# A nanobody against the strands and acidic loop of Rpo11

How can one small binding surface satisfy positive charges, negative charges and exposed hydrophobic groups at once? That is the problem posed by this site on Rpo11, a DNA-directed RNA polymerase subunit from a Euryarchaeota archaeon. Its strands mix charged side chains with leucines and aromatic rings, and beside them runs a loop rich in carboxylates. The binder is a 120-residue nanobody. All structures and binding effects here are computed predictions, not measurements.

Target sequence: MAIKVLLNDGPELRIRITGESHTALQMFRSRLNENKDVEYANYFVGHPELDEPEFYVRCKKGKDPAKILKGLCKNIASEFDGLTLP

Starting nanobody: EVQLAESGGGLVEPGGSLRLSCAASGRTISKMTMGWGRQAPGKQRELVATIFPDGSTNYVDSVKGRFTISRDNAKNTVYLQMNSLKPEDTAVYYCNARDFSRDYGYSESWGQGTQVTVSS

Predicted structure:
């Protein structure tokens, strides 16, 4: 997975993501939209040769979408590692 | 509700150059991902160049090195400089605008198109 920040402007974040499946992007979208600090999250997958998926997150005033996304990535990684819970 | 108006198309010989312009109105394009697509006769429309809000660009292999997309946010305008044109570049060229920040969702707009014909 490679990420390039296209816009990071207060409560709005737009990133370009490479190396992720449609299923993974749908999971990120669903999880972000469940977060109480996130107003909206979605992604777009355009032309396969030219476009790479773009991801958009808008948060409530005073919240940092990059931190929220980073936290989600850590939680998802933990879920895969910790599925052998007691 | 961004409106896109393309201009600059025409007839040109192989090896020639054209500069396409796309004037946007109704909304500021500075936060949008802008692009150029084309549709050749009997084919589906395809994006050939994209410029992102951070100024980075991407091109399909068939135009890389020959086409340059740029934007002037002050004029709310996007350009496509097309050099070393080939007959295969013959198509209607459309300006494209994509934005997530409006109406709490994804939006995509296309212009009406400008004809580019490359022939001897």
């Amino acid at each position: 997975m490679a990420i390039k920040v296209l816009l990071n402007d207060g409560p709005e974040l737009r990133i370009r993501i490479t190396g992720e499946s449609h299923t993974a992007l749908q999971m990120f979208r669903s999880r972000l939209n469940e977060n109480k600090d996130v107003e909206y999250a979605n992604y777009f997958v355009g032309h396969p040769e030219l476009d790479e998926p773009e991801f958009y997150v808008r948060c409530k005033k005073g919240k940092d979408p990059a931190k929220i996304l980073k936290g989600l990535c850590k939680n998802i990684a933990s879920e895969f590692d910790g599925l052998t819970l007691p | 509700e961004v409106q896109l108006a393309e201009s600059g198309g025409g007839l040109v010989e192989p090896g020639g150059s054209l500069r396409l312009s796309c004037a946007a109105s109704g909304r500021t394009i500075s936060k949008m991902t802008m692009g150029w697509g084309r549709q050749a006769p009997g084919k589906q429309r395809e994006l050939v160049a994209t410029i992102f809000p951070d100024g980075s660009t991407n091109y399909v292999d068939s135009v890389k090195g020959r086409f340059t997309i740029s934007r002037d946010n002050a004029k709310n305008t996007v350009y496509l400089q097309m050099n070393s044109l080939k007959p295969e570049d013959t198509a209607v060229y459309y300006c494209n605008a994509r934005d997530f920040s409006r109406d709490y969702g994804y939006s995509e707009s296309w212009g009406q198109g400008t004809q580019v014909t490359v022939s001897s």

Numbering runs sequentially along each chain, without an antibody scheme. A script picks the edits, and each round is made on, and compared with, the current lead.

At the start, the binder's CDR1 pairs Lys31 with target Asp9 and Glu12. CDR2 spans target Lys4, Leu6, Arg16 and Leu50, with framework residues Leu47 and Val60 also against that last leucine. CDR3 reaches target Arg14, Asp51 and the aromatic patch of Tyr40, Phe44 and Tyr56.

## The acidic loop and the neighboring strands

Round 1 changes binder Thr50 to Tyr and Arg98 to Gly. The threonine only grazes target Leu50 and Asp51, while the arginine forms a salt bridge with Asp51. The entry for this pair lists its predicted effect on binding as unfavorable, and both edits are dropped. The variant cannot be placed reliably on the target. The missing charge or the added ring could be responsible.

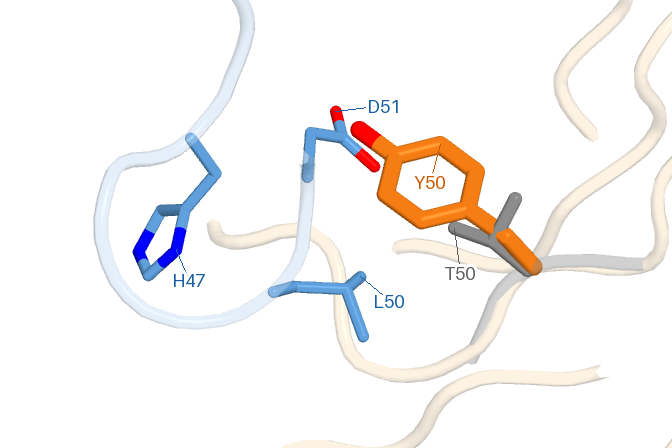
Thr50 to Tyr, overlaid on the earlier pose near target His47, Leu50 and Asp51, with the old side chain gray, the new one orange and target residues blue. Dashes in these pictures mark polar contacts in a single prediction; only those that persist from model to model count as bonds in the text.

Round 2 changes binder Tyr59 to Val and Tyr104 to Trp. Tyr59 brushes target Leu50, and Tyr104 has a backbone hydrogen bond with target Tyr40. The edits leave the nanobody an about equally good predicted binder and are not kept. Val59 still brushes Leu50, and Trp104 finds no lasting partner. Binder Pro53 gains contact with target Arg14, and binder Val60 and Asp61 with target Glu49, which may offset the lost bond.

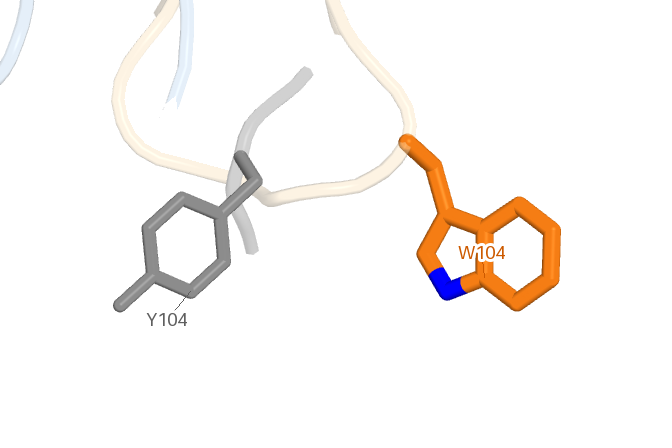
Tyr104 to Trp, with the old binder overlaid on the new pose and no target residue near enough to draw.

Round 3 changes binder Phe52 to Tyr, at a ring that rests against target Leu6 and Arg16. Under this edit, predicted binding is better, and the variant becomes the current lead. The ring keeps its contacts and now hydrogen-bonds to target Asp51. The added hydroxyl is the likely reason: it offers the carboxylate a donor without giving up any hydrophobic surface.

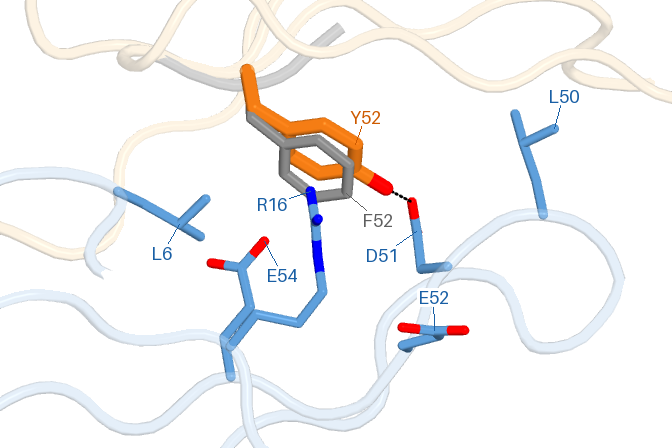
Phe52 to Tyr among target Leu6, Arg16, Asp51 and their neighbors.

Round 4 changes binder Pro53, which lies against target Leu6, to Ile. Its computed effect on binding is unfavorable, so proline stays. Isoleucine reaches target Leu7 as well as Leu6, and binder Thr50 gains a hydrogen bond to target Asp51, but binder Asp54 loses its backbone-to-backbone hydrogen bond with Leu6. Proline's constrained backbone may hold the turn in position for that bond, which extra hydrophobic contact apparently cannot replace.

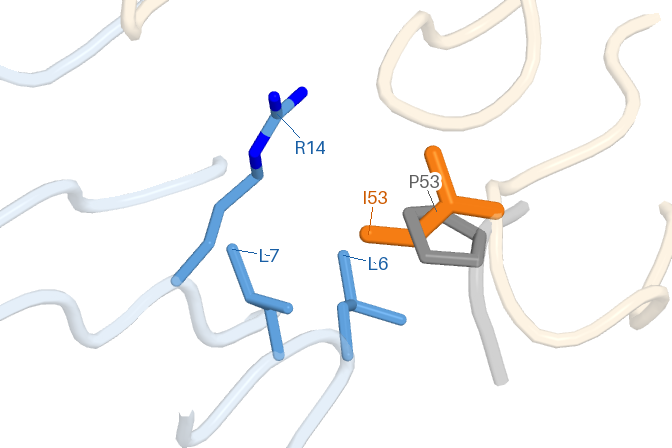
Pro53 to Ile beside target Leu6, Leu7 and Arg14.

## CDR3, from the loop to the aromatic patch

Round 5 changes binder Arg98 to Ile. In the current lead, the arginine leans on target His47 and pairs with Asp51. The edit leaves the nanobody a much weaker predicted binder and is discarded. No dependable pose emerges. Because this edit stands alone, it shows that the position matters, probably because a short, uncharged side chain can neither reach nor compensate the carboxylate.

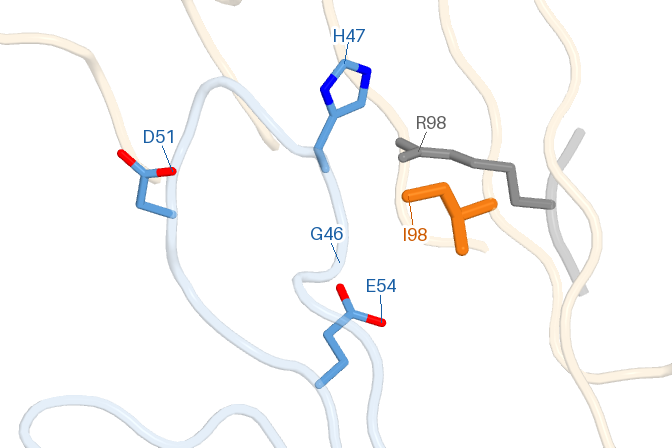
Arg98 to Ile near target Gly46, His47, Asp51 and Glu54.

Round 6 changes binder Tyr104, which has no persistent partner in the current lead, to Pro. Under this edit, modelled binding is essentially unaffected, and the lead stands. The proline just reaches target Tyr40, and binder Val60 gains contact with target Leu50. With tryptophan and proline both tolerated, this side chain seems to contribute little.

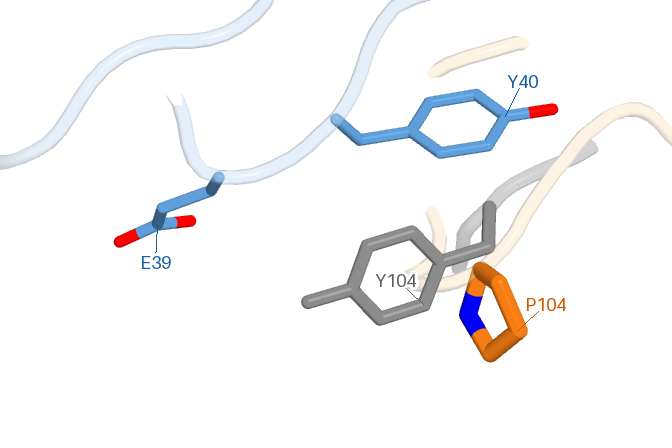
Tyr104 to Pro near target Glu39 and Tyr40.

Round 7 changes binder Arg98 to Glu and Phe100 to Tyr. The arginine contacts target His47 and Asp51, and the phenylalanine sits against target Phe44. The entry lists the predicted effect as strongly unfavorable, and the pair is set aside. The placement of the binder becomes uncertain. The charge reversal is the likelier cause, since it would put an acid against Asp51 and arginine has already proved hard to replace.

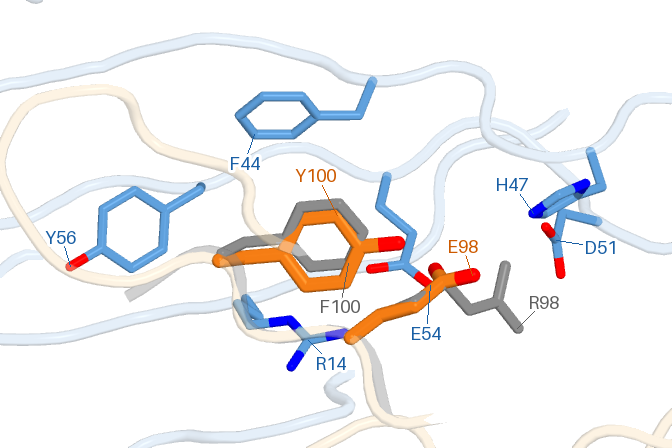
Phe100 to Tyr and Arg98 to Glu, overlaid on the earlier pose near target Arg14, Phe44, His47 and Asp51.

Round 8 changes binder Ser101 to Gly and Glu108 to Asn. The serine lies at the fringe of target Tyr56 and Arg58, and the glutamate hydrogen-bonds to target His47. The edits leave the nanobody a weaker binder in the model, and neither is kept. There is no trustworthy pose to inspect. Glycine may loosen CDR3, or the shorter, neutral asparagine may miss the histidine.

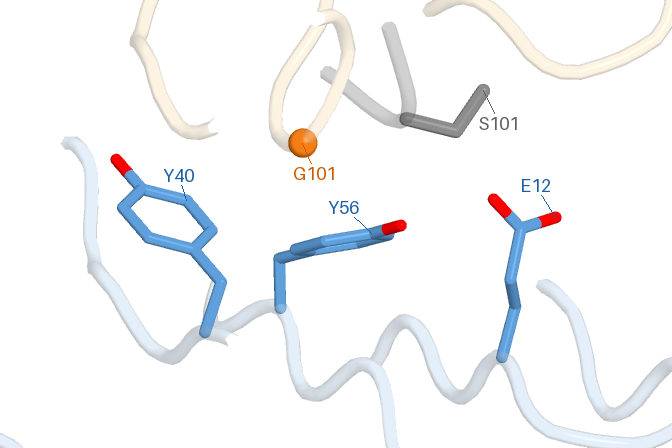
Ser101 to Gly near target Glu12, Tyr40 and Tyr56.

Round 9 changes binder Thr33 to Ser and Phe100 to Tyr. The threonine hydrogen-bonds to target Arg14, and the ring meets target Phe44. Under these edits, predicted binding is better, and both join the current lead. Ser33 keeps the hydrogen bond, Tyr100 lies against target Arg14 and Glu54 as well as Phe44, and binder Val60 gains target Leu50. A polar-tipped ring plausibly suits this border between aromatic and charged residues, although the two edits cannot be credited separately. Tolerance of Tyr100 also points to Glu98 as the problem in round 7.

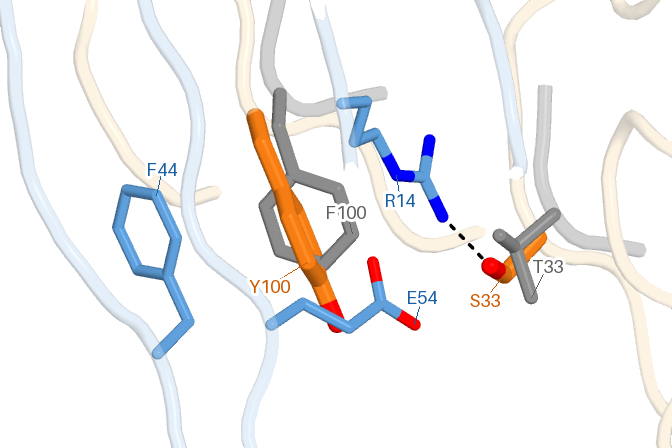
Phe100 to Tyr and Thr33 to Ser by target Arg14, Phe44 and Glu54.

Round 10 changes binder Arg102 to Ser. The arginine rests on target Tyr40 but sits close to the like charge of target Arg58. The computed effect on binding is about null, so the edit is not adopted. Serine only skims target Arg58. Losing the ring contact and relieving the repulsion may roughly cancel.

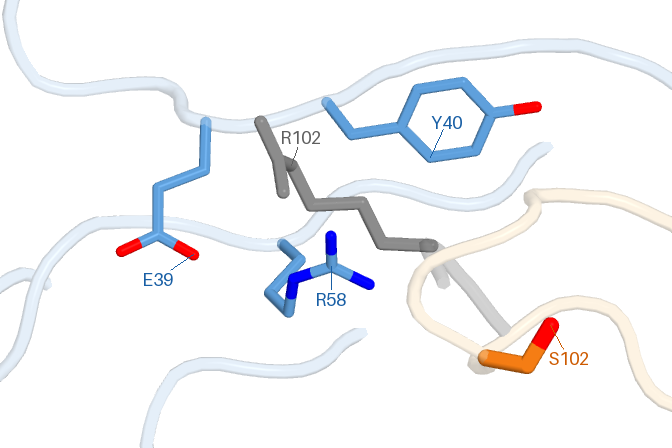
Arg102 to Ser near target Glu39, Tyr40 and Arg58.

## The CDR2 turn and the flanks of the site

Round 11 changes binder Ser56 to Arg and Arg102 to Lys. Ser56 makes glancing contact with target Lys4 and Arg16, while Arg102 remains between target Tyr40 and Arg58. The pair leaves the nanobody a far weaker predicted binder and is dropped. The model settles on no clear pose. A new positive charge beside two basic target residues is a plausible cause, but the lysine may share the blame.

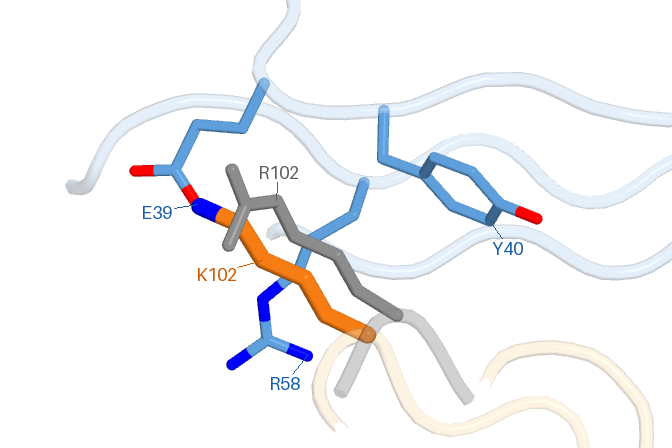
Arg102 to Lys near target Glu39, Tyr40 and Arg58.

Round 12 changes binder Pro53, now nestled against target Leu6 and Arg14, to Tyr. Under this edit, predicted binding is much worse, and proline is retained. The complex has no reliable arrangement. As with isoleucine, the turn loses its backbone constraint, and the large ring may also crowd the strands.

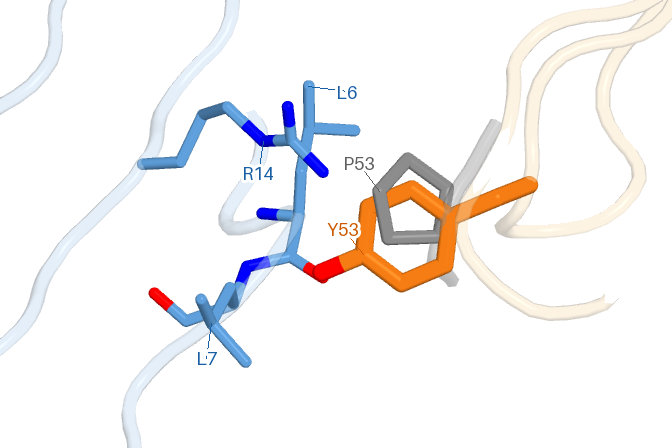
Pro53 to Tyr beside target Leu6, Leu7 and Arg14.

Round 13 changes binder Met32 to Leu and Pro53 to Thr. The methionine has only marginal contact with target Arg14, while the proline meets both Leu6 and Arg14. The entry lists the modelled effect as strongly unfavorable, and the lead is unchanged. The binder's position is again unresolved. Earlier rounds make the loss of proline the main suspect, though Leu32 is not tested alone.

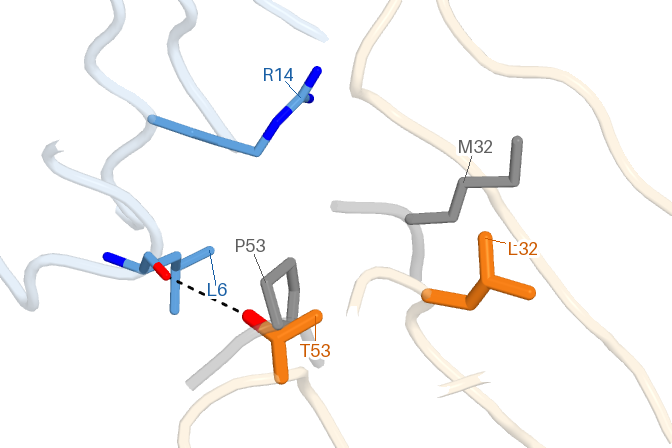
Pro53 to Thr and Met32 to Leu near target Leu6 and Arg14.

Round 14 changes binder Tyr100 to Phe and Arg102 to His. The tyrosine contacts target Arg14, Phe44 and Glu54, and the arginine contacts target Tyr40. The edits leave the nanobody about as good a predicted binder as before and are not carried forward. Phe100 settles among target Tyr40, Tyr43, Phe44 and Tyr56, His102 has no regular partner, and binder Tyr104 reaches target Glu39. Either ring seems workable at position 100, so the hydroxyl alone may not explain round 9.

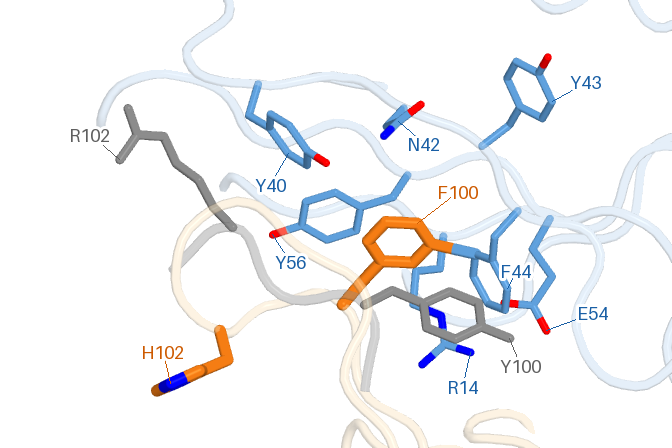
Tyr100 to Phe and Arg102 to His near target Arg14, Tyr40, Tyr43, Phe44 and Tyr56.

Round 15 changes binder Asp54 to Gln and Asn58 to Trp. The aspartate forms a salt bridge with target Lys4, lies against Leu6 and hydrogen-bonds to it backbone to backbone. The asparagine touches target Leu50 and hydrogen-bonds to its backbone. Under these edits, computed binding is far worse, and both are rejected. No credible pose results. Glutamine gives up the charge pair and tryptophan adds considerable bulk, so either could be the cause.

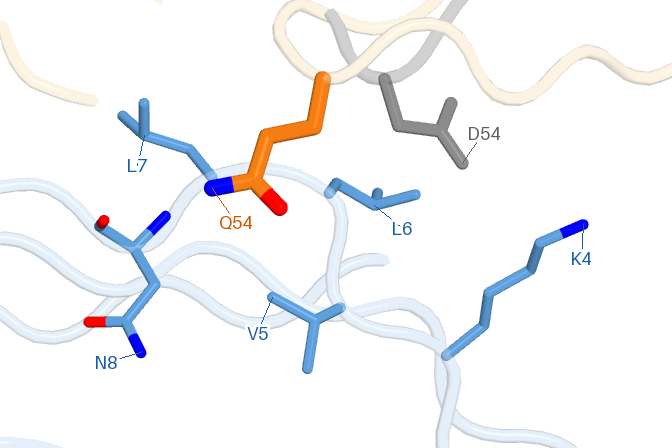
Asp54 to Gln along the target stretch from Lys4 to Asn8.

Round 16 changes binder Pro53 to Glu and Arg102 to Lys. The proline sits on target Leu6 and Arg14, and the arginine on target Tyr40, near target Arg58. The predicted effect on binding is strongly unfavorable, so the lead stays. The pose is too uncertain to read. Another replacement of proline could account for this, but Lys102 also appears in round 11 and cannot be cleared.

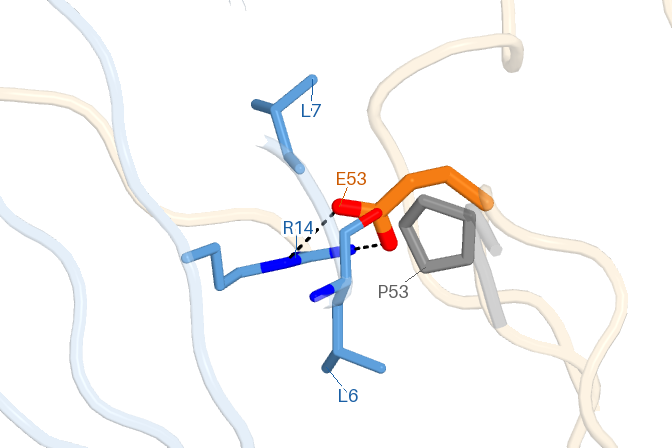
Pro53 to Glu beside target Leu6, Leu7 and Arg14.

## Both ends of the aromatic patch and the loop's rim

Round 17 changes binder Arg102 to His and Glu108 to Asn, at the contacts with target Tyr40 and His47 respectively. The pair leaves the nanobody a much weaker predicted binder and is not kept. His102 only skirts target Tyr40 and Arg58, Asn108 loses the hydrogen bond to His47, and binder Glu46 comes near the like charge of target Glu49. Since His102 is tolerated in round 14 and Asn108 also features in round 8, losing the glutamate is the likelier cause.

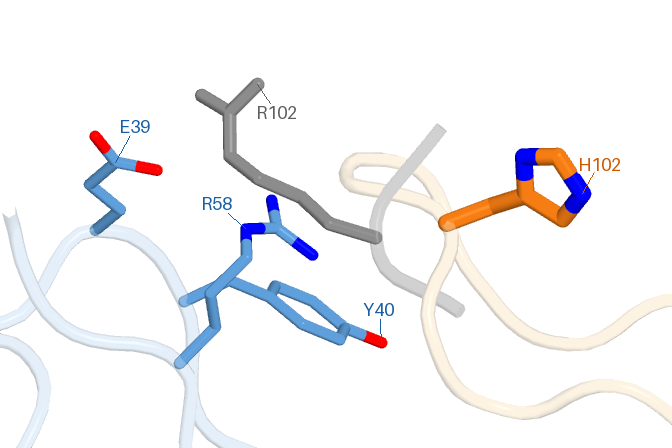
Arg102 to His near target Glu39, Tyr40 and Arg58.

Round 18 changes binder Tyr52 to Arg and Tyr100 to Met. Tyr52 lies against target Arg16 and hydrogen-bonds to Asp51, while Tyr100 covers target Arg14, Phe44 and Glu54. Under these edits, modelled binding is far worse, and both tyrosines stay. The model cannot dock the variant convincingly. Arg52 might repel Arg16, and flexible methionine may be a poor substitute for a flat ring, but the effects are not separable.

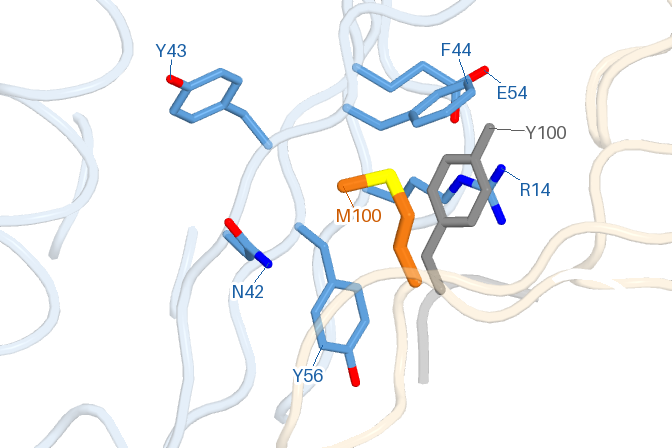
Tyr100 to Met near target Arg14, Phe44, Glu54 and Tyr56.

Round 19 changes binder Met32 to Ile and Asn58 to Arg. The methionine grazes target Arg14, and the asparagine holds target Leu50 by contact and a hydrogen bond to its backbone. The entry for this pair lists its predicted effect on binding as favorable, and the variant becomes the current lead. Ile32 remains peripheral. Binder Arg58 keeps the Leu50 interactions and extends along target Glu52 to form a salt bridge, despite approaching target Arg16.

Elsewhere, binder Arg27 pairs with target Glu12 and binder Asp103 meets target Tyr40. Binder Lys31 loses its backbone hydrogen bond with target Arg14, while binder Tyr52 and Tyr106 lose contact with target Arg16 and Phe44 respectively. The new charge pair on the acidic loop is an attractive explanation, but Ile32 and these wider shifts may contribute.

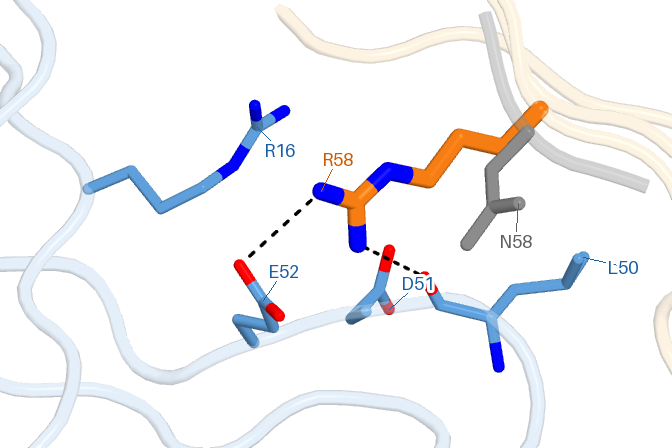
Asn58 to Arg among target Arg16, Leu50, Asp51 and Glu52.

## The assembled interface

The best design overall carries Met32 to Ile, Thr33 to Ser, Phe52 to Tyr, Asn58 to Arg and Phe100 to Tyr. It is predicted to bind far better than the start, and its modelled interface is confident.

Final nanobody: EVQLAESGGGLVEPGGSLRLSCAASGRTISKISMGWGRQAPGKQRELVATIYPDGSTRYVDSVKGRFTISRDNAKNTVYLQMNSLKPEDTAVYYCNARDYSRDYGYSESWGQGTQVTVSS

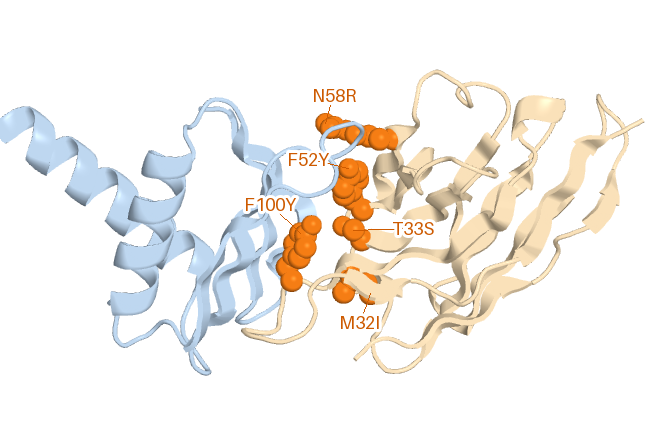
The final complex, with the target pale blue, the binder pale orange and side chains that differ from the start as orange spheres.

The predictions favor a binder that meets the target's acidic loop with positive charges and hydrogen-bond donors. Binder Arg98 and Tyr52, both directed at target Asp51, have support from single edits. Binder Arg58 opposite target Glu52, and binder Glu108 opposite target His47, have support only from paired edits.

Along the strands, they favor a compact turn, with binder Pro53 over target Leu6 and Arg14, and binder Asp54 pairing with target Lys4 and the Leu6 backbone. The aromatic patch appears to want a ring at binder position 100. The final model also has a small hydroxyl at binder position 33 for target Arg14, basic binder residues 27 and 31 facing the Asp9 and Glu12 patch, and hydrophobic framework residues covering target Leu50.

The predictions argue most clearly against replacing binder Pro53 or Arg98. More tentatively, they disfavor losing the binder's acids at 54 and 108, or adding positive charge at 52 or 56, near target Arg16. Binder position 104, and to a lesser degree 102, leaves room for variation.